# Substitutions in a nanobody directed at a Phyllobacterium DUF995 protein

Target, a DUF995 domain-containing protein from Phyllobacterium (possibly a single domain of it): MAQDASWPTVTEEDLRKAITGTTLTGEVKAEPPFNFSEFLASDGKSRGKMIECCKPEQVVTKGMSYAGEWTLEKDSLCLTYEGEEQKICWRLQVKGDRFRMVDHQFGRVGEGQIRPGNPDNL

Starting nanobody: QVQLQESGGGLVQPGGSLRLSCAASGSNVDVFRMGWYRQPPGKQREWVATISNSGSLYYADSVKGRFAISRDNAKNTVYLQMNDLKPEDTAVYYCNALRDMRESWGQGTQVTVSS

Here is the predicted structure of the unmutated complex.
């Protein structure tokens, strides 16, 4: 997958600073889109909610909860969900308070906002 | 971990019908958003239809009223009924399963609509 030319190249350390202890809120580009909110705790745990329709603000109230662990590996955010052994990695790009991520295997795109802390109480 | 295998493709005349099947193993289909995509000759893969894990149905405008996606949980299989086929429907058809930002694809089945 080609990198979007409007997104800057950043180091692994800058990515870690941008997303650690934050909540990624956005959508996965599918038909129809999934909406999600996922807290990336500083201890490497992740907790989130996802809903496959609807307005983004309904993710917290109507979304399906999930949890796991996250790591950064160079430019990729990698997630391992509870009860699963397979790690899923997304090439991560950040620009200010926005992110874009692309699934390594199939090129699925997710985009959204980086929100400080855990505002959704995930 | 879910594995998908498409079948049912073939050669058909314009106006004809085909039913594609996507047999799943390793997980139940009812926990996934299941979809059909197609790649026409020389073009990029395009979305055709989706059945959500809750059962909601979605279609691309080009196939509305002609195609129907369905799911049989007892057989762990997703179907695409294709009616009133047109030469523009010629493509390799792929089954897709999406859950928890993970996705799986089948290997594809060829549909050719030609006189």
């Amino acid at each position: 997958m080609a990198q979007d030319a409007s997104w800057p190249t950043v180091t692994e350390e800058d990515l870690r600073k941008a997303i650690t202890g934050t909540t990624l809120t956005g959508e996965v580009k599918a038909e129809p889109p999934f909406n999600f909110s996922e807290f990336l705790a500083s201890d490497g745990k992740s907790r989130g909610k996802m809903i496959e329709c609807c307005k983004p603000e309904q993710v917290v109230t109507k979304g399906m909860s999930y949890a796991g662990e996250w790591t950064l590996e160079k430019d990729s955010l990698c997630l391992t969900y509870e009860g699963e052994e397979q790690k899923i990695c997304w090439r991560l790009q950040v620009k200010g308070d926005r992110f874009r991520m692309v699934d390594h295997q199939f090129g699925r795109v997710g985009e959204g906002q980086i929100r400080p802390g855990n505002p959704d109480n995930l | 971990q879910v594995q998908l295998q498409e079948s049912g493709g073939g050669l058909v005349q314009p106006g004809g019908s085909l039913r594609l099947s996507c047999a799943a193993s390793g997980s139940n289909v009812d926990v996934f958003r299941m979809g059909w995509y197609r790649q026409p000759p020389g073009k990029q893969r395009e979305w055709v239809a989706t059945i959500s894990n809750s059962g909601s149905l979605y279609y691309a405008d080009s196939v509305k009223g002609r195609f129907a996606i369905s799911r049989d949980n007892a057989k762990n299989t997703v179907y695409l009924q294709m009616n009133d086929l047109k030469p523009e429907d010629t493509a390799v058809y792929y089954c897709n399963a999406l859950r928890d930002m993970r996705e799986s694809w089948g290997q594809g089945t060829q549909v050719t609509v030609s006189s």

The site combines hydrophobic strand residues of the target, including Phe34, Phe36, Met50 and Trp90, with its Glu31–Pro32 loop and the charged Glu52, Glu84 and Arg108. The binder meets it with all three CDR loops and part of its framework. All structures and binding changes described here are computed, and none is measured.

Residues are numbered sequentially along each chain, not by an antibody scheme. Every substitution is in the binder, and each variant is built on and compared with the current lead, initially the starting nanobody.

## Contacts around the target's Pro32 and Phe34

Arg33→Lys + Ser54→Arg renders the binder less potent in the prediction. In CDR1, Arg33 lies against target Pro32 and Phe34, hydrogen-bonds to the Pro32 backbone and forms a salt bridge with target Glu52, which Ser54 in CDR2 only grazes. The variant cannot be placed reliably. Lysine keeps the charge but may not reproduce arginine's contacts, and the bulk added at 54 could also be responsible.

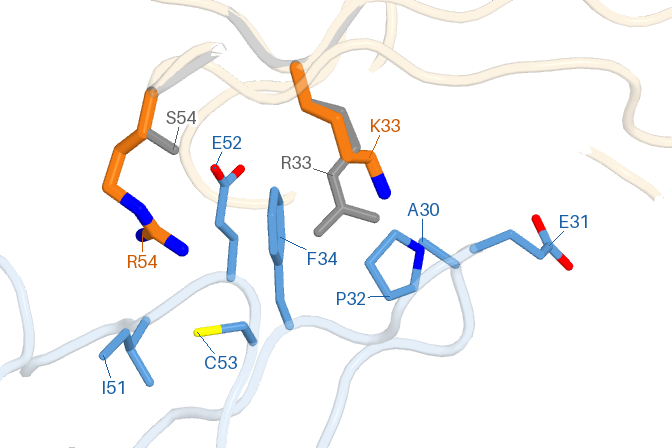
Arg33→Lys + Ser54→Arg laid onto the earlier pose near target Pro32, Phe34 and Glu52, with old side chains gray, new ones orange and target residues blue. Here and below, any dashes link polar atoms that lie close in one sampled model; some don't hold up in repeat predictions, and the text doesn't count them.

For this binder, Tyr58→Lys is predicted to hinder binding. The CDR2 tyrosine rests against target Pro32, and with lysine no dependable pose emerges. A flexible, charged side chain is probably a poor partner for the nonpolar proline ring.

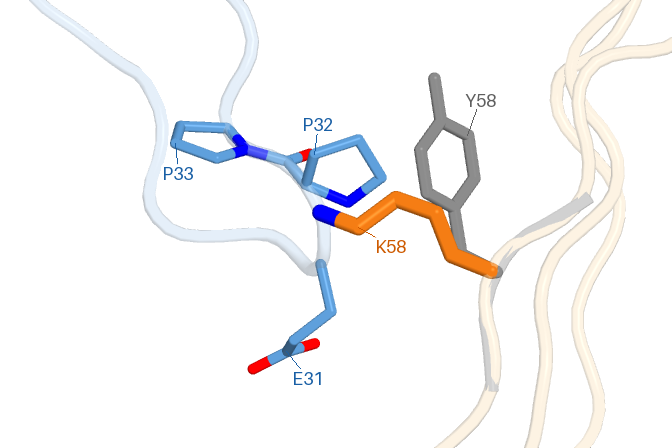
Tyr58→Lys laid onto the earlier pose beside target Glu31, Pro32 and Pro33.

Summary for Leu98→Val: a predicted setback. Leu98 in CDR3 contacts target Phe34, whereas the valine variant has no reliable placement. Both residues are hydrophobic, so the shorter reach or different branching of valine is the likely difficulty.

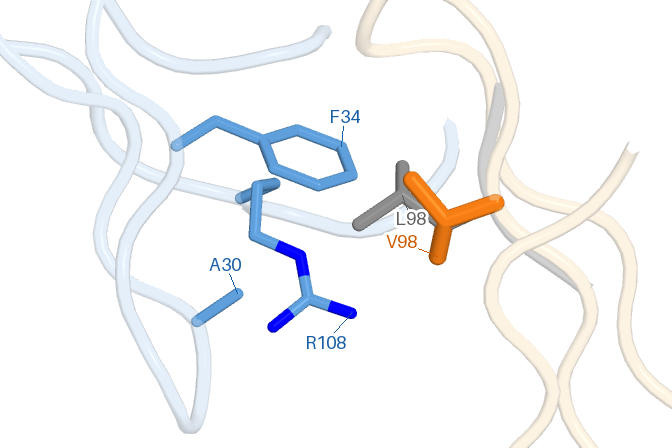
Leu98→Val laid onto the earlier pose near target Ala30, Phe34 and Arg108.

All told, the Ser52→Pro + Tyr58→Phe + Leu98→Ala + Glu103→Gln variant is predicted to bind more weakly. It removes the hydroxyl that bonds Ser52 to target Glu52, trims the side chain facing target Phe34 and neutralizes the partner of target Arg108. Its pose is uncertain, and no single substitution can be blamed.

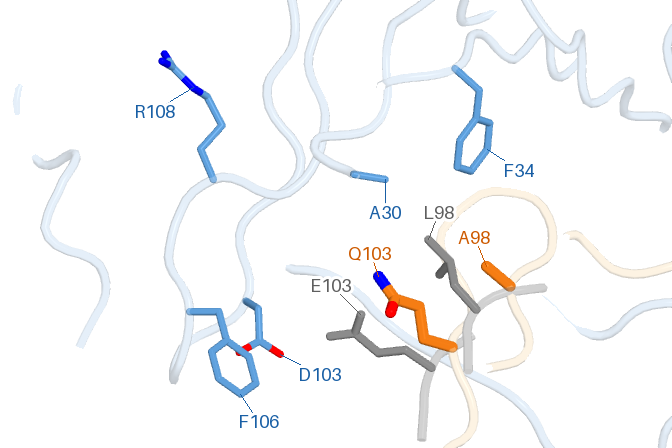
Glu103→Gln and Leu98→Ala with target Phe34, Asp103, Phe106 and Arg108.

## The region of the target's Met50 and Glu52

Once Arg33→Tyr is introduced, the binder is predicted to bind much more tightly, and this variant becomes the current lead. Tyr33 gives up the salt bridge and backbone hydrogen bond but keeps contact with target Pro32 and Phe34 and reaches target Met50. Binder Ser54 and Ser56 now hydrogen-bond to target Glu52, and binder Thr50 meets target Pro32. An uncharged ring appears to suit this nonpolar patch better, with CDR2 hydroxyls satisfying the glutamate instead.

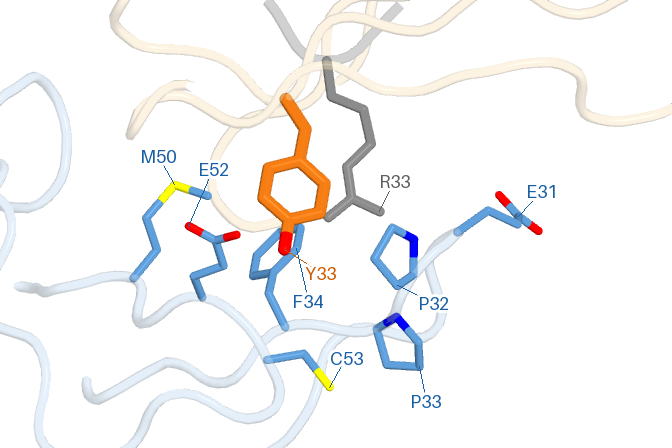
Arg33→Tyr with target Pro32, Phe34, Met50 and Glu52.

Tyr33→Trp + Ser56→Arg + Leu98→Ser + Glu103→Arg renders the binder far less potent in the prediction, with no trustworthy pose. The variant enlarges the ring beside target Phe34 and makes its other partner, residue 98, small and polar. It also puts positive charges where the lead contacts target Lys55 and Arg108. Crowding, lost packing and repulsion are all plausible but cannot be separated.

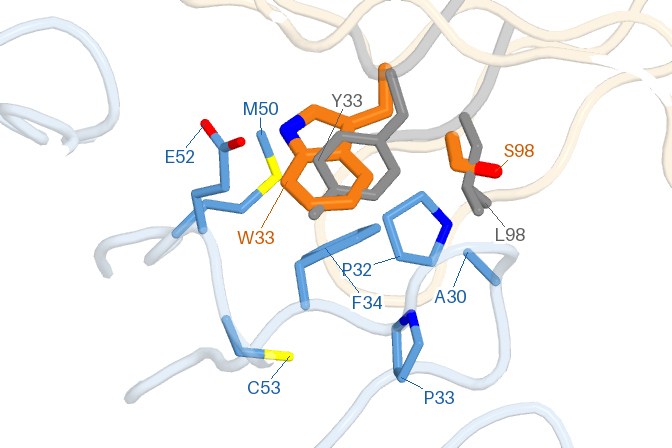
Tyr33→Trp and Leu98→Ser with target Pro32, Phe34 and Met50.

For this binder, Ser56→Asp + Tyr58→Phe + Asn96→Pro + Arg102→Glu is predicted to hinder binding severely. In the lead, Ser56 and Tyr58 hydrogen-bond to target Glu52, Arg102 pairs with target Glu84, and Asn96 only brushes target Arg108. The variant's placement is unresolved. Its new carboxylates would face glutamates and the proline could distort CDR3, although none of these effects is isolated.

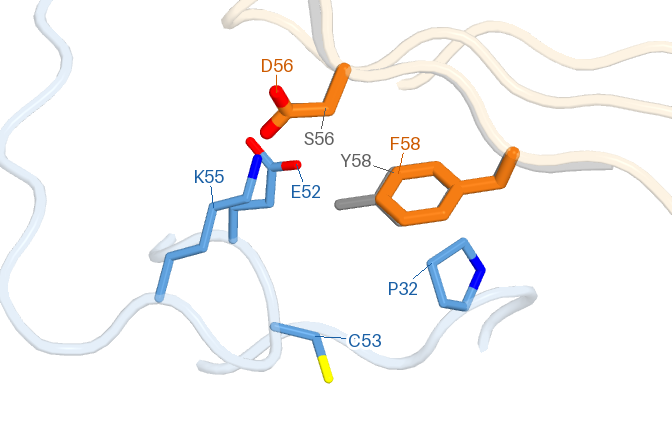
Tyr58→Phe and Ser56→Asp laid onto the earlier pose near target Pro32, Glu52 and Lys55.

## The charged residues of CDR3

Summary for Arg102→Ile + Glu103→Val: a large predicted setback. Ile102 keeps arginine's contacts with target Tyr81 and Ile88 but loses the salt bridge to target Glu84. Val103 loses both the salt bridge to target Arg108 and the contact with target Phe106. Binder Arg99 and Ser27 take up target Glu84, evidently without making good the losses.

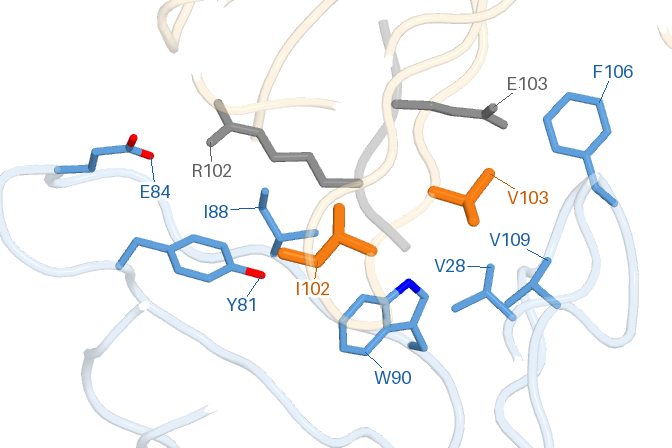
Arg102→Ile + Glu103→Val with target Tyr81, Glu84, Ile88 and Phe106.

All told, the Glu103→Val variant is predicted to bind far more weakly, so this substitution is costly even alone. Valine still meets target Phe106 but cannot pair with target Arg108. Binder Leu98 also loses that arginine, binder Met101 loses target Val28, and framework Tyr37 loses its hydrogen bond to target Glu31. The salt bridge therefore seems to position the surrounding interface as well.

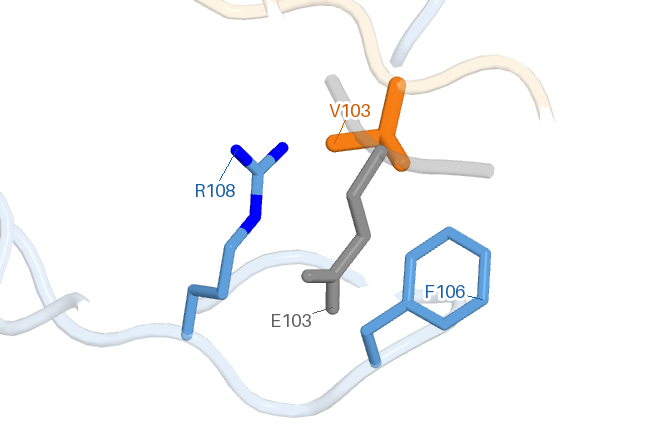
Glu103→Val with target Phe106 and Arg108.

## The CDR2 edge and the middle of CDR3

With Ser54→Pro + Tyr58→Leu in place, the binder is predicted to bind about as before, and the lead is unchanged. Both positions lose their hydrogen bonds to target Glu52, but Pro54 meets target Val60 and Thr61, and Leu58 still covers target Pro32. The pose shifts, bringing binder Phe32 onto target Phe34 and Met50 while binder Leu98 and Met101 shed some contacts. Gains and losses apparently cancel.

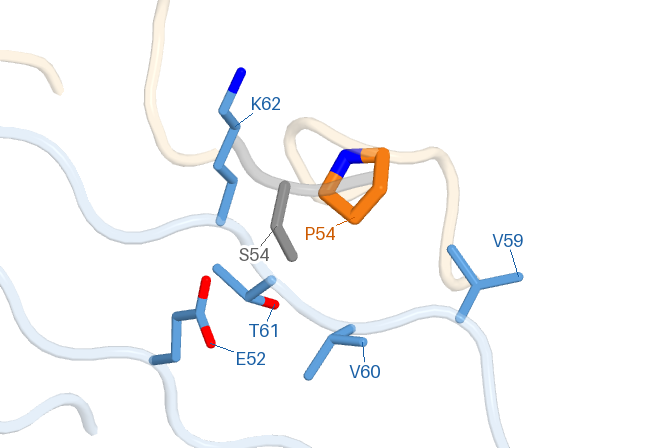
Ser54→Pro with target Glu52, Val60 and Thr61.

Leu98→Asp renders the binder far less potent in the prediction. Leu98 lies against target Phe34 and Arg108 in the lead, and the aspartate variant has no settled pose. Any attraction to the arginine is probably outweighed by placing a carboxylate against an aromatic ring. Together with the valine result, this suggests that both size and hydrophobicity matter here.

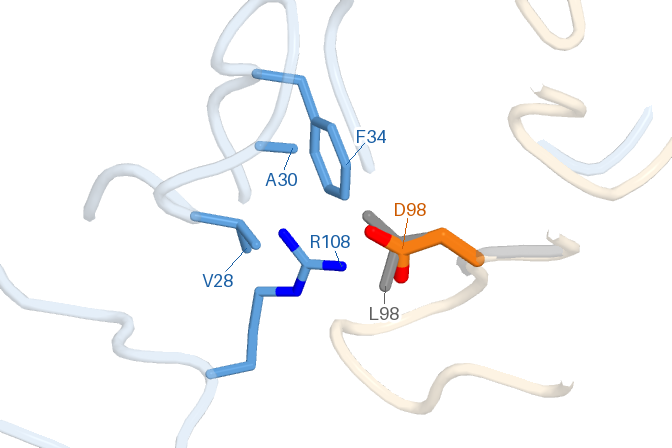
Leu98→Asp laid onto the earlier pose near target Val28, Phe34 and Arg108.

For this binder, Tyr33→Ser + Tyr58→Met + Arg99→Tyr + Asp100→Val is predicted to hinder binding greatly. The tyrosine rings flanking target Pro32 are removed. So are the groups that hydrogen-bond Arg99 to the backbone of target Gly63 and Ser65, and Asp100 to target Tyr66 and Tyr81. No credible pose results, and the loss cannot be divided among the substitutions.

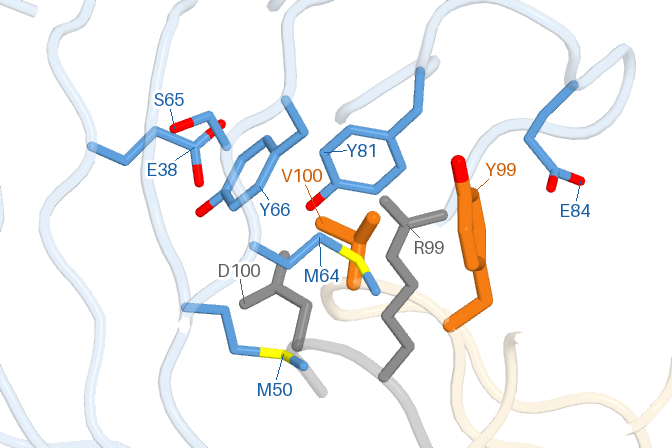
Asp100→Val and Arg99→Tyr with target Ser65, Tyr66 and Tyr81.

Summary for Ser56→Gly: an essentially neutral change in predicted binding, which is not carried forward. Ser56 hydrogen-bonds to target Glu52 and Lys55, while glycine makes no lasting contact. Those bonds seem dispensable in this lead, perhaps because water can replace them.

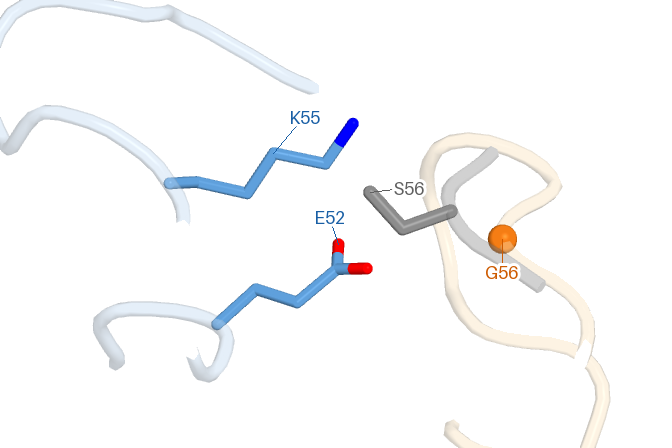
Ser56→Gly with target Glu52 and Lys55.

## CDR1 and the neighboring loops

All told, the Tyr33→Leu + Ser56→Ala variant is predicted to bind far more strongly, and it becomes the current lead. Leu33 retains only target Phe34 among tyrosine's partners, and Ala56 trades hydrogen bonds for contact with target Pro56 and Val59. The pose shifts, and binder Phe32 settles against target Phe34, Met50 and Ile51. The smaller residue at 33 may let this neighboring ring occupy the hydrophobic patch, though the comparison does not separate the two substitutions.

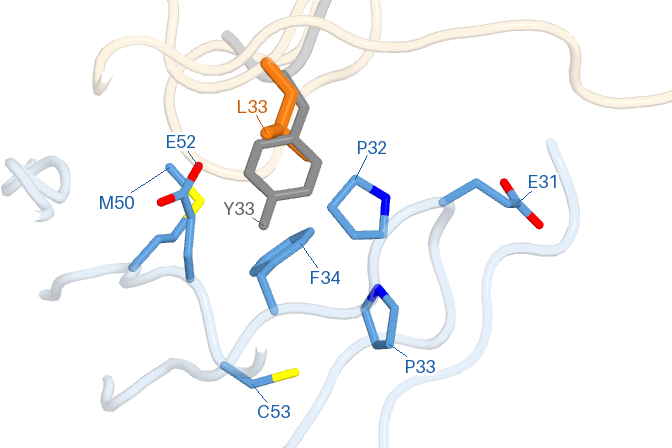
Tyr33→Leu with target Pro32, Phe34 and Met50.

Once Leu33→Tyr is made with Ala56 retained, the binder is predicted to bind much more loosely. Tyrosine regains target Pro32 and Met50 and hydrogen-bonds to the backbone of target Cys53, but the pose moves and binder Phe32 loses target Phe34, Met50 and Ile51. Leucine is thus important in this background, and Ala56 alone does not account for the preceding gain. Here the two binder rings seem to compete for one surface.

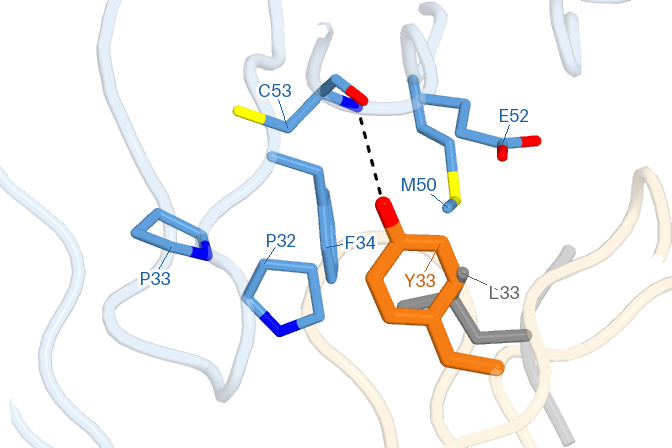
Leu33→Tyr with target Pro32, Phe34, Met50 and Cys53.

Ser27→Thr + Glu103→Arg renders the binder far less potent in the prediction. Position 27 in CDR1 makes only glancing contact with either residue. Arg103 keeps target Phe106 and reaches target Val109 and the Lys29 backbone, but the salt bridge to target Arg108 is gone. The pose shifts and binder Phe32 again leaves its patch. The charge reversal is the likelier cause, consistent with Glu103→Val.

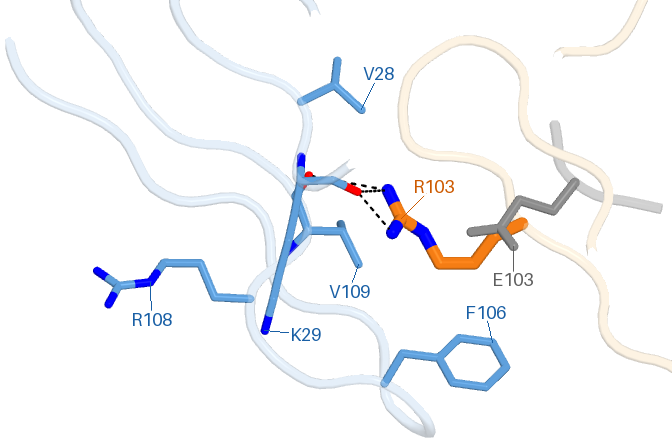
Glu103→Arg with target Lys29, Phe106, Arg108 and Val109.

For this binder, Asp100→Asn is predicted to hinder binding. Asp100 lies against target Tyr66 and Tyr81, close to the like charge of target Glu84. Asparagine removes that repulsion, meets target Phe36 and hydrogen-bonds to target Glu38 and Tyr66. However, the pose shifts and binder Phe32 loses target Phe34, Met50 and Ile51, which probably outweighs the local gains.

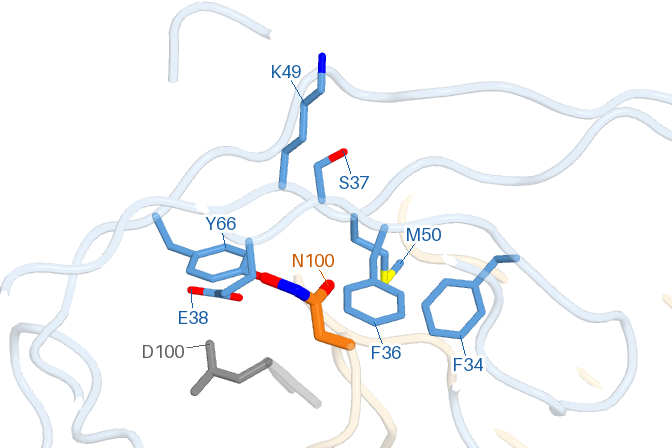
Asp100→Asn, with the old binder laid onto the new pose, near target Phe36, Glu38 and Tyr66.

Summary for Asp30→Glu + Phe32→Leu + Ser54→Tyr + Leu98→Lys: a large predicted setback. Asp30 is peripheral, but Phe32 and Leu98 both contact target Phe34, and Ser54 fits against target Thr61 while bonding to the backbone of target Lys62. The variant cannot be positioned with confidence. Weaker hydrophobic packing and crowding at 54 are possible causes, neither tested alone.

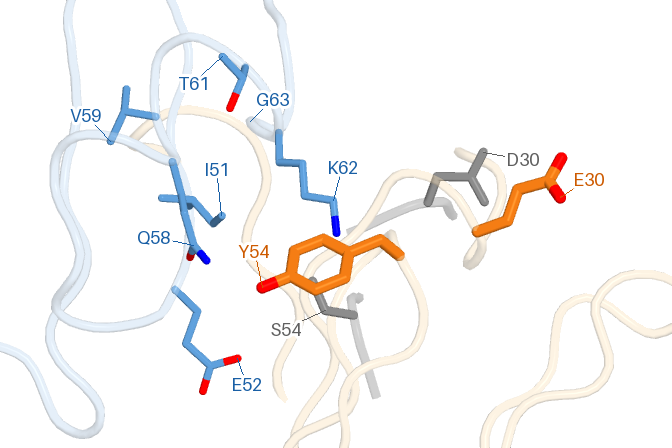
Ser54→Tyr and Asp30→Glu with target Glu52, Thr61 and Lys62.

All told, the Leu33→Tyr + Met34→Val + Ala56→Ser + Asp100→Asn variant is predicted to bind more strongly, and it becomes the current lead. Tyr33 contacts target Pro32 and Phe34 and hydrogen-bonds to the backbone of target Pro32 and Pro33, this time without displacing binder Phe32. Ser56 bonds to target Glu52 again, and Asn100 keeps target Tyr66 and Tyr81 without the charge near target Glu84.

Leu33→Tyr and Asp100→Asn are each unfavorable alone, so their effects depend on context. Binder residue 34 makes no steady target contact as methionine or valine. It might influence how CDR1 sits, but the contacts do not establish why the combination succeeds.

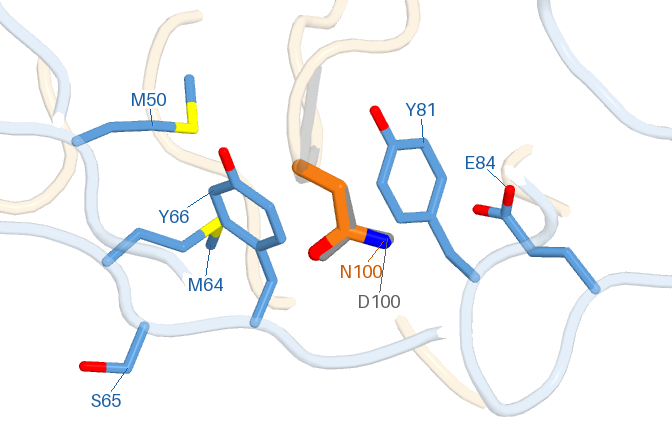
Asp100→Asn with target Tyr66, Tyr81 and Glu84.

## The resulting complex

This last variant is the best design overall. It differs from the start by Arg33→Tyr + Met34→Val + Asp100→Asn, has a confidently modelled interface and is predicted to bind far more strongly than the starting nanobody.

Final sequence: QVQLQESGGGLVQPGGSLRLSCAASGSNVDVFYVGWYRQPPGKQREWVATISNSGSLYYADSVKGRFAISRDNAKNTVYLQMNDLKPEDTAVYYCNALRNMRESWGQGTQVTVSS

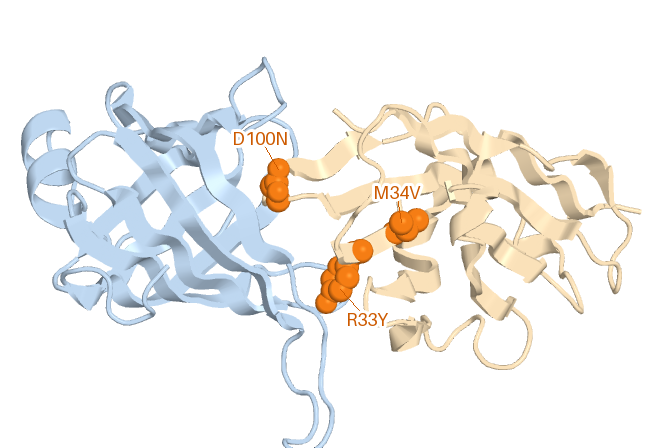
The whole final complex, with the target pale blue, the binder pale orange and the side chains that differ from the start as orange spheres.

## What the target wants from a binder

The predictions favor hydrophobic coverage of target Phe34 and Met50, supplied by binder Phe32, Leu98 and Met101. Leucine is preferred at 98 over the shorter valine or the charged aspartate. Binder Met101 also reaches target Val28, Phe36, Tyr66 and Trp90, although it is never substituted. Position 33 favors an uncharged residue, with the choice between tyrosine and leucine depending on the surrounding sequence and apparently on whether binder Phe32 stays seated.

Around this core, the predictions favor glutamate at binder position 103, paired with target Arg108. Binder Arg102 pairs with target Glu84, but its contribution is not isolated. Position 58 suits a side chain that covers target Pro32, such as tyrosine or, alongside binder Pro54, leucine. Small residues are accommodated at 54 and 56, where individual hydrogen bonds to target Glu52 appear expendable. Asparagine at 100 is favored only in combination.

The changes to avoid, on these predictions, are shortening or charging binder residue 98, placing lysine at 58, removing or reversing the charge at 103, and gaining local contacts at the cost of pulling binder Phe32 off the target's hydrophobic patch.